Scientist: How does a small helical protein grip a surface where greasy leucines and valines lie among acidic side chains? That is the problem at this site on quinol monooxygenase YgiN from Rubritalea.

The target sequence is: MHVVATIIAKPESIDLVESELKKFIAPTLKEEGCIAYDLHRDNNNPATFVFYEEWSSKDLLDKHLQSPHLTAGLAAMDGHLESVVVLELTKY

The starting minibinder, 66 residues long, is: SREREDRVVKELARKLKKKGIGVPKSPEEFAEVMSEAMEFMKENGYGASKAIELYFKLREELKALQ

A model of the two together, with the target as the first chain:
């Protein structure tokens, strides 16, 4: 299954959010069921970050979402985000 | 809908208040709130990721119940 997550940082927090999102990459790539985990920045809006993800199952995505490293990063970004949108996608 | 999401967030906030869980003040408390929120969203027909998306509304509801 595919996931697209869009994270928009508050203007004053762009560097903090970028740093925290980068920290997710290495431990997530080691997780069971992680097929792809790619972080992007919108070239026209430096506060906008996008993850393109692929997971082997919904259950393994859910395990990732509750992982200590993800939870720690979300806690560090608490108060620093404008929005998060997470699309869990069915491929045609 | 936004109306359904608003009702679910308010219901979750009341459930957390009954458990003595308020606005998180530490990473450990944040993990507890998020774990509860993810399970509650799944119980209500959403994915666990909806808890991350709606966390800001949840935080405001928890503040209002203090």
């Amino acid at each position: 299954m595919h996931v697209v997550a869009t994270i928009i940082a508050k203007p004053e927090s762009i560097d903090l959010v970028e740093s925290e999102l980068k920290k997710f990459i290495a431990p997530t790539l080691k997780e069971e069921g992680c097929i792809a985990y790619d972080l992007h920045r919108d070239n026209n809006n430096p506060a906008t970050f996008v993850f393109y993800e692929e997971w082997s199952s919904k259950d393994l995505l859910d395990k990732h979402l509750q992982s200590p490293h993800l939870t720690a990063g979300l806690a560090a970004m608490d108060g620093h985000l404008e929005s998060v949108v997470v699309l869990e996608l069915t491929k045609y | 809908s936004r109306e359904r999401e608003d009702r679910v967030v308010k219901e979750l906030a009341r459930k957390l208040k009954k458990k003595g869980i308020g606005v998180p003040k530490s990473p450990e408390e944040f993990a507890e709130v998020m774990s509860e929120a993810m399970e509650f969203m799944k119980e209500n027909g959403y994915g666990a990721s909806k808890a991350i998306e709606l966390y800001f509304k949840l935080r405001e509801e928890l503040k209002a119940l203090q």

Colleague: Every structure and outcome here comes from computation, not measurement. The binder presents its second and third helices to target helices, strands and a loop. Each candidate carries replacements in the binder and is compared with the reference, the best design so far.

Scientist: Does A31R+M38K+E61L make the binder stick better? In helix 2, Ala31 grazes target Thr71 and Met38 rests against target Leu65 and Gln66; Glu61 in helix 3 has no steady partner.

Colleague: Yes, predicted binding improves, and this becomes the reference. Arg31 lies against target Thr71, Lys38 hydrogen-bonds to the target's Leu65 backbone, and Leu61 stays unengaged. Binder Ala48 and Ile52 also reach Leu65. Closer packing may explain the gain, but no single replacement can take credit.

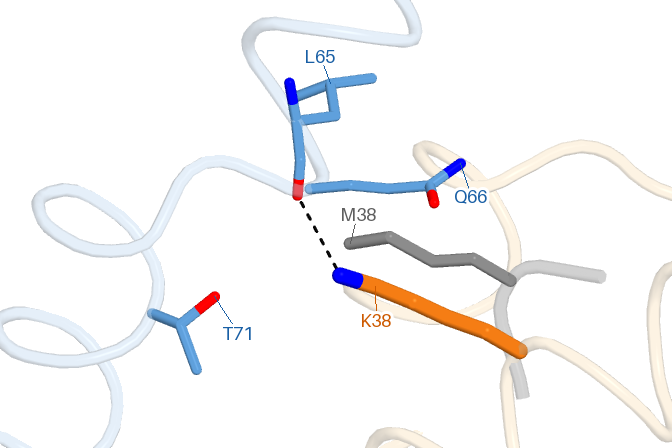
M38K beside target Leu65, Gln66 and Thr71, with the old side chain gray, the new one orange and target residues blue. Throughout, dashed lines are the polar contacts of just the one model drawn; the text goes by what most predictions agree on, which may be fewer bonds.

Scientist: Is binding lower or higher after S49N+E53Y+F56M+R59I? Along helix 3, Ser49 hydrogen-bonds to target Glu88, Glu53 touches target Val85, Phe56 covers target Leu81, Glu82 and Val84, and Arg59 forms a salt bridge with target Asp78.

Colleague: Far lower, as predicted. No reliable bound arrangement emerges, so the new contacts are unknown, though isoleucine cannot supply that salt bridge.

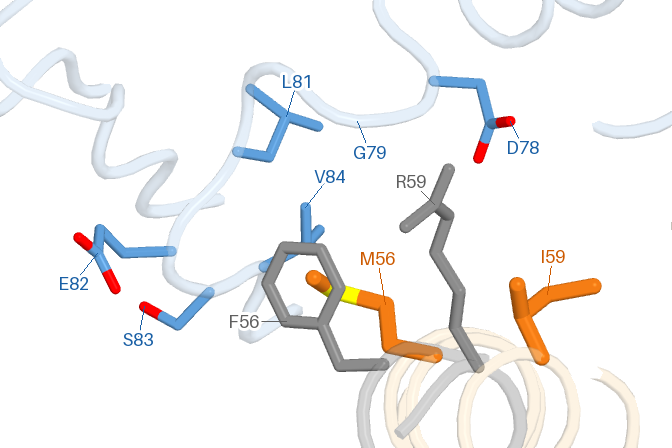
F56M+R59I with target Asp78, Leu81 and Val84.

Scientist: Would F40E+A48L+Y55Q+F56P help or hurt? Phe40 in helix 2 has no lasting contact, Ala48 touches target Leu65, Tyr55 hydrogen-bonds to target Asp78, and Phe56 covers the patch around target Leu81.

Colleague: It is predicted to hurt badly, leaving the binder's placement uncertain. Proline lacks the backbone NH that a helix uses, so it may distort helix 3.

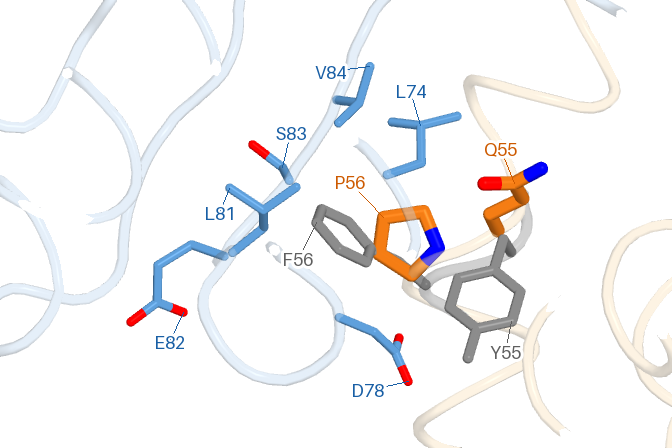
F56P+Y55Q laid onto the reference's pose, with target Asp78, Leu81 and Val84.

Scientist: Does I52L+Y55F improve the grip? Ile52 in helix 3 sits against target Leu65 and Leu74, while Tyr55 both leans on and bonds to target Asp78.

Colleague: No, computed binding is much worse. Leu52 meets target Val84 instead, and Phe55 only brushes Asp78. Both replacements look conservative, but moving a branch and deleting a hydroxyl probably undo a specific fit.

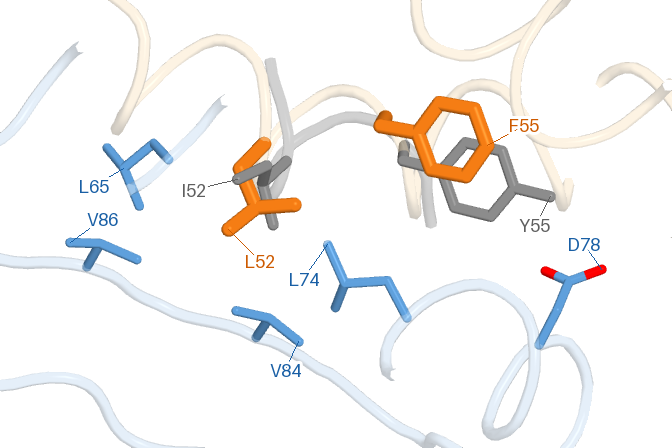
I52L+Y55F with target Leu65, Leu74, Asp78 and Val84.

Scientist: Is binding lower or higher with E53D+R59I? Glu53 lies on target Val85, and Arg59 pairs with target Asp78.

Colleague: Much lower in the prediction. Asp53 keeps Val85 and hydrogen-bonds to the target's Val86 backbone, whereas Ile59 holds nothing steadily. The lost salt bridge is the likelier cause, although it isn't isolated.

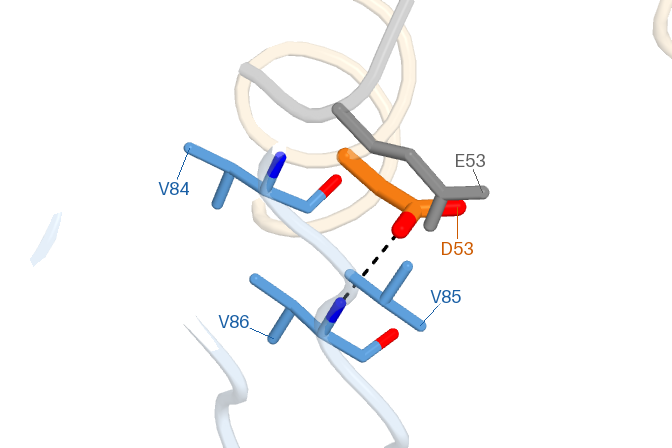
E53D with target Val84, Val85 and Val86.

Scientist: Would S49Y+E53R+F56L help or hurt? Ser49 meets target Val86 and Glu88, Glu53 meets target Val85, and Phe56 spans target Leu81, Glu82 and Val84.

Colleague: Hurt, greatly, by prediction. Tyr49 reaches target Leu65 but lacks the hydrogen bond to Glu88, Arg53 merely skims the strand, and Leu56 touches target Glu82 and Ser83. The larger residues at 49 and 53 may keep helix 3 from seating properly.

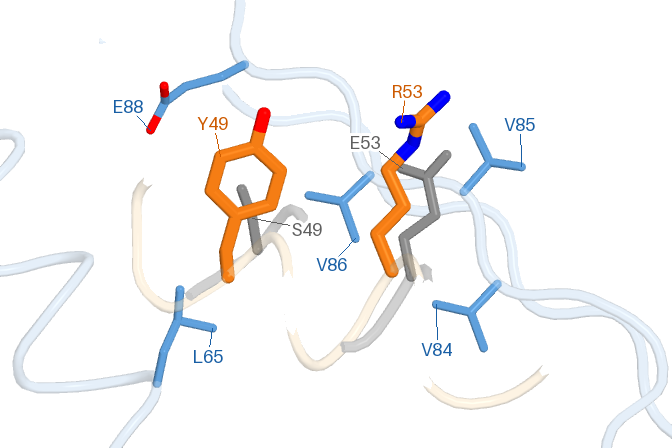
S49Y+E53R with target Leu65, Val85, Val86 and Glu88.

Scientist: Does R31A+F56I make it stick better? Arg31 rests on target Thr71, and Phe56 on target Leu81, Glu82 and Val84.

Colleague: Yes, modelled binding improves, and both replacements enter the reference. Ala31 only grazes Thr71, which binder Phe30 now contacts, and Ile56 settles on target Ser83. A compact hydrophobic residue may suit that strand, but the contacts don't clearly explain the gain.

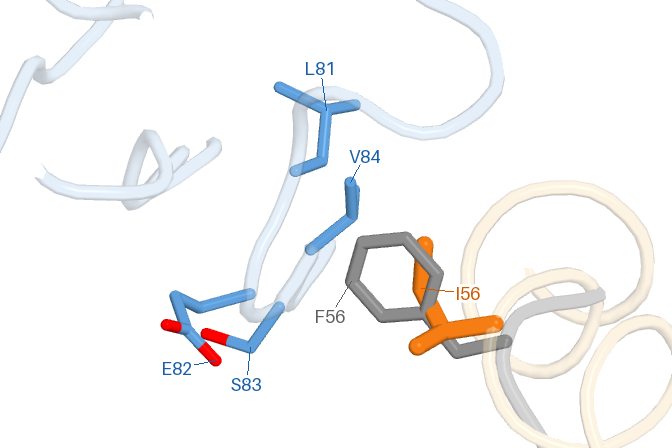
F56I with target Leu81, Glu82, Ser83 and Val84.

Scientist: Is binding lower or higher after F30E+E53D? Phe30 in helix 2 covers target Thr71, Leu74, Ala75 and Asp78; Glu53 touches target Val85 and bonds to the Val86 backbone beside it.

Colleague: The prediction is far lower, with no trustworthy pose. Glutamate at 30 would remove an aromatic surface and put negative charge near Asp78, both plausibly costly.

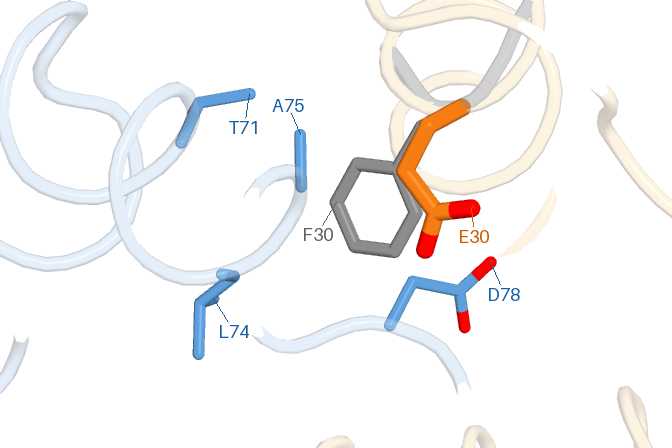
F30E laid onto the reference's pose, with target Thr71, Leu74, Ala75 and Asp78.

Scientist: Would K38Q+I52F+E53L help or hurt? Lys38 and Glu53 hydrogen-bond to the target backbone at Leu65 and Val86 respectively, and Ile52 contacts target Leu65 and Leu74.

Colleague: It is expected to hurt severely, and the docking is unresolved. Leucine's side chain cannot make Glu53's hydrogen bond, and a ring at 52 may alter the spacing between the proteins.

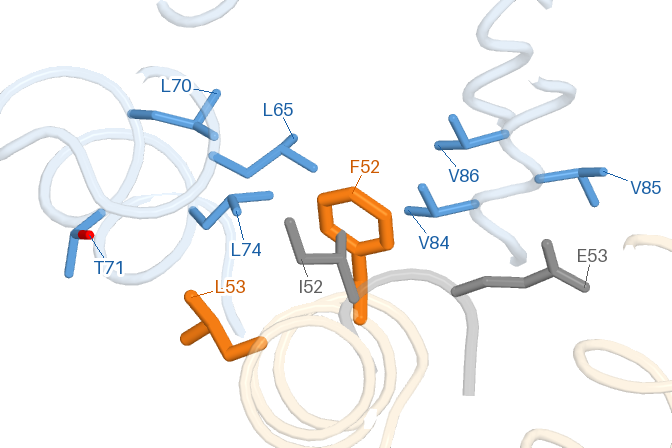
I52F+E53L with target Leu65, Leu74, Val85 and Val86.

Scientist: Does K15R+A37M+S49G+I52F strengthen binding? Lys15 in helix 1 and Ala37 in helix 2 lack steady partners; Ser49 bonds to target Glu88, and Ile52 touches target Leu65 and Leu74.

Colleague: No, predicted binding falls sharply. Arg15 and Met37 remain unengaged. Phe52 adds target Leu70, but Gly49 loses Glu88, and binder Glu53 loses its backbone bond. Extra hydrophobic contact apparently doesn't compensate for the missing hydrogen bonds.

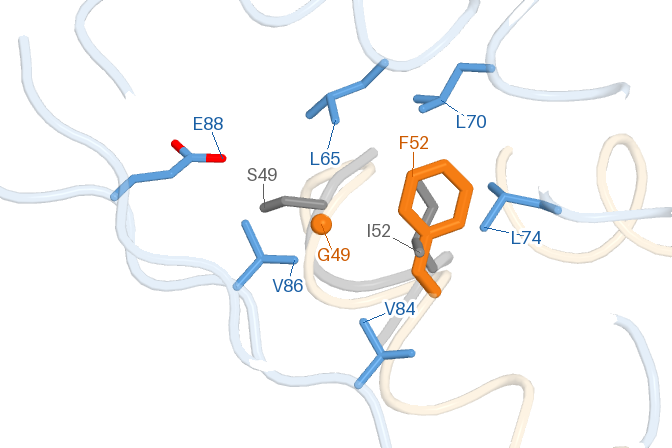
I52F+S49G with target Leu65, Leu70, Leu74 and Glu88.

Scientist: Is binding lower or higher with S49H+I56M? Ser49 touches target Val86 and bonds to target Glu88, while Ile56 sits on target Ser83.

Colleague: Lower, as modelled. His49 preserves both interactions and Met56 adds target Val84, yet binder Ile52 loses target Leu65. Perhaps the longer side chains shift the helix.

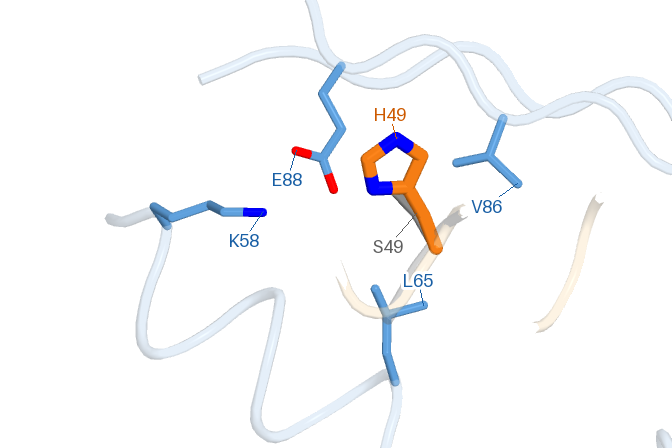
S49H with target Lys58, Leu65, Val86 and Glu88.

Scientist: Would A31M+Y55F+R59K help or hurt? Ala31 skims target Thr71; Tyr55 and Arg59 both hold target Asp78.

Colleague: Hurt, the prediction says. Met31 contacts target Thr71 and Ala72, while binder Phe30 loses Thr71. Lys59 keeps the salt bridge, but Phe55 scarcely reaches Asp78, again suggesting that the tyrosine hydroxyl matters.

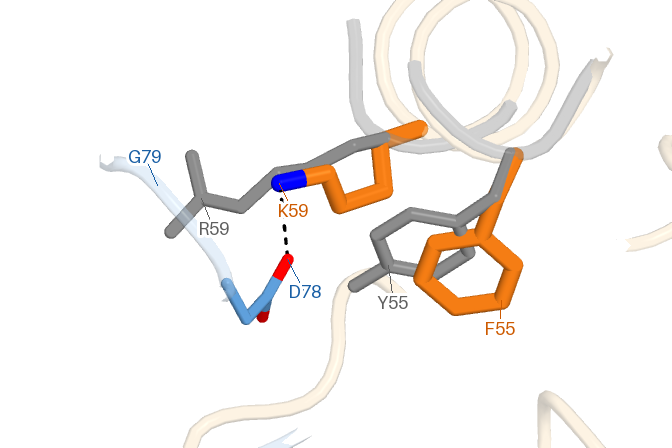
R59K+Y55F with target Asp78 and Gly79.

Scientist: Does E53I+Y55R make it stick better? Glu53 hydrogen-bonds to the target's Val86 backbone, and Tyr55 to target Asp78.

Colleague: No, computed binding is far worse, and the binder has no dependable placement. Arginine near an aspartate sounds attractive, but it may not reproduce tyrosine's geometry, and Ile53 has no polar group to offer the strand.

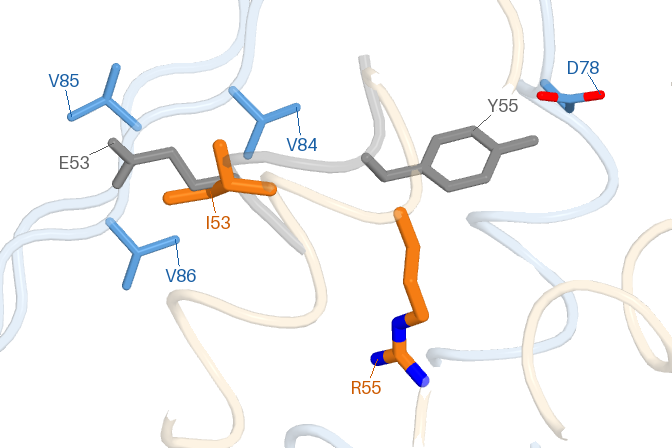
E53I+Y55R with target Asp78, Val84, Val85 and Val86.

Scientist: Is binding lower or higher after Y55V+R59Y? Both old residues engage target Asp78, and Arg59 also touches target Gly79.

Colleague: Predicted binding is much lower. Val55 makes no stable contact, and Tyr59 lies against Asp78 and Gly79 without a charge pair. Binder Glu60 gains a salt bridge to target Lys10, seemingly a poor exchange for the hold on Asp78.

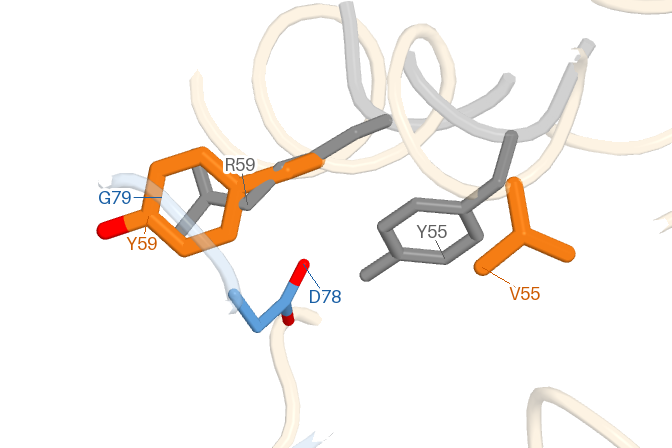
R59Y+Y55V with target Asp78 and Gly79.

Scientist: Would K25E+K38M+G47S+L61E help or hurt? Lys38 bonds to the target's Leu65 backbone and touches target Gln66. The binder's loop residues Lys25 and Gly47, like its Leu61, have no steady partners.

Colleague: Help, by prediction, and this becomes the reference. Ser47 hydrogen-bonds to target Lys58 and Glu88, Met38 rests on Leu65, and Glu25 and Glu61 stay unengaged. Binder Ala48 and Ile52 lose their packing against Leu65, and Phe30 loses target Thr71. The new loop bonds plausibly outweigh those losses, though G47S isn't isolated.

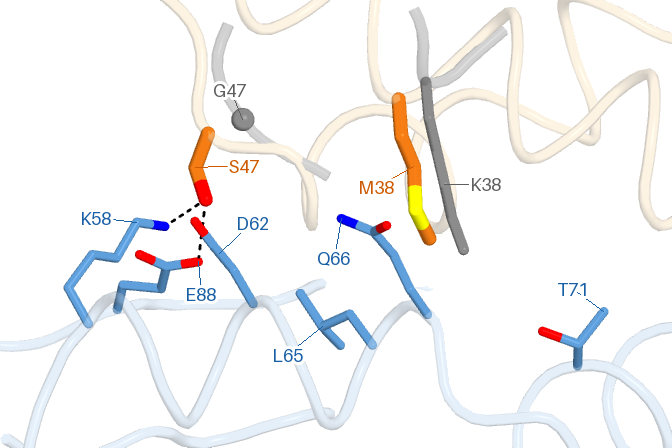
K38M+G47S with target Lys58, Leu65, Gln66 and Glu88.

Scientist: Does S49G+I52V+E61L improve the grip? Ser49 bonds to target Glu88, Ile52 touches target Leu74, and Glu61 has no regular contact.

Colleague: No, modelled binding worsens. Val52 keeps Leu74 and binder Leu61 stays unengaged, but Gly49 loses the Glu88 bond, and binder Ser47 loses its bond to target Lys58. Glycine may also loosen this end of the helix.

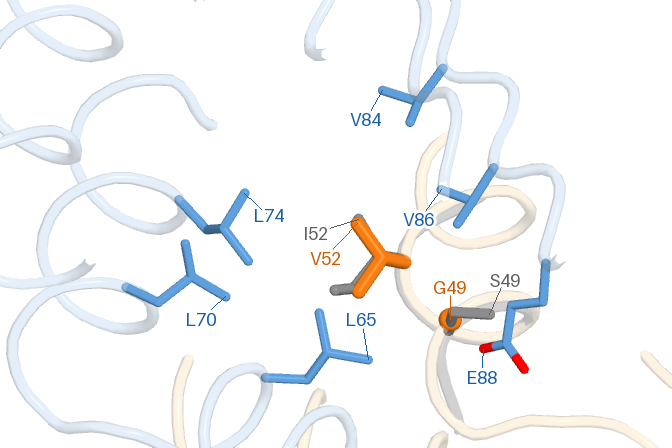
I52V+S49G with target Leu65, Leu74, Val86 and Glu88.

Scientist: Is binding lower or higher after A31Y+A48F+S49V? Ala31 grazes target Thr71, Ala48 brushes target Lys58, Asp62 and Leu65, and Ser49 bonds to target Glu88.

Colleague: Lower in the prediction, despite broader packing. Tyr31 covers target Thr71, Ala72 and Ala75; Phe48 meets target Asp62 and Gln66; Val49 touches target Leu61, Leu65, Val86 and Glu88. The hydrogen bonds lost, from position 49 to Glu88 and from binder Ser47 to Lys58, probably matter more.

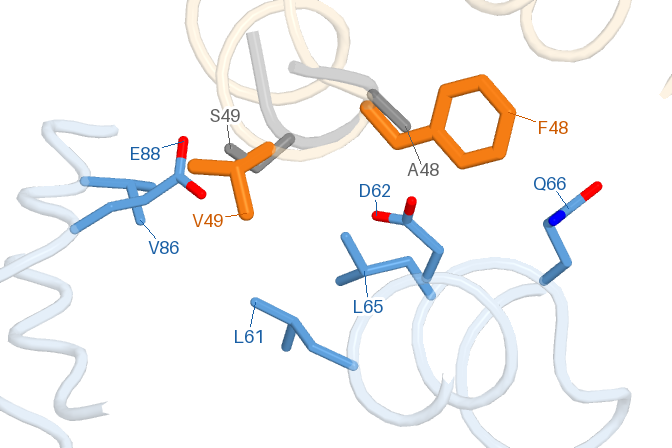
S49V+A48F with target Asp62, Leu65, Gln66, Val86 and Glu88.

Scientist: Which design is best overall?

Colleague: The reference produced by K25E+K38M+G47S+L61E, which is predicted to bind far better than the start. After the reversions, its net difference is just K25E+G47S+F56I.

Its sequence is: SREREDRVVKELARKLKKKGIGVPESPEEFAEVMSEAMEFMKENGYSASKAIELYIKLREELKALQ

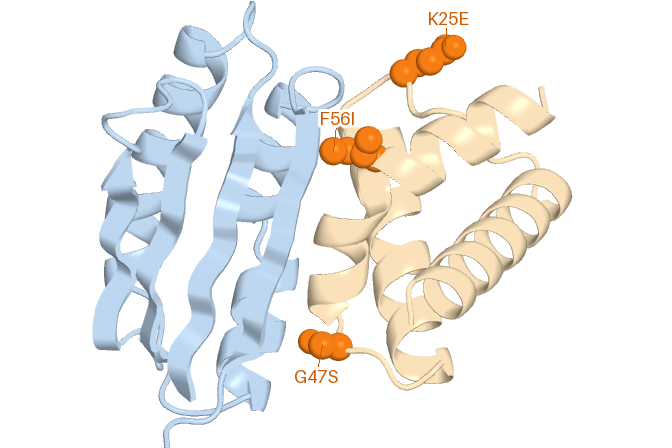
The whole final complex, with the target pale blue, the binder pale orange and side chains that differ from the start as orange spheres.

Scientist: What does this target want from a binder?

Colleague: The predictions favor a hydrophobic center flanked by well-placed polar groups. In the center, binder Phe30 and Ile52 cover target Leu74, Met38 meets target Leu65, and compact Ile56 fits against target Leu81 and Ser83. Lysine at 38 also appears in improved candidates, so that position seems more tolerant.

On one flank, target Asp78 takes a hydroxyl from Tyr55 and a positive charge from Arg59. On the other, small polar Ser47 and Ser49 bond to target Glu88, with Ser47 also reaching target Lys58. Between them, Glu53 offers a carboxylate to the target's Val86 backbone.

Since the replacements come in groups, the cautions are inferences. The predictions argue against an acid at 30, proline in helix 3, leucine or phenylalanine at 52, glycine or bulk at 49, and removing the polar groups at 53, 55 or 59. Above all, they disfavor buying extra packing at the price of those hydrogen bonds and the salt bridge.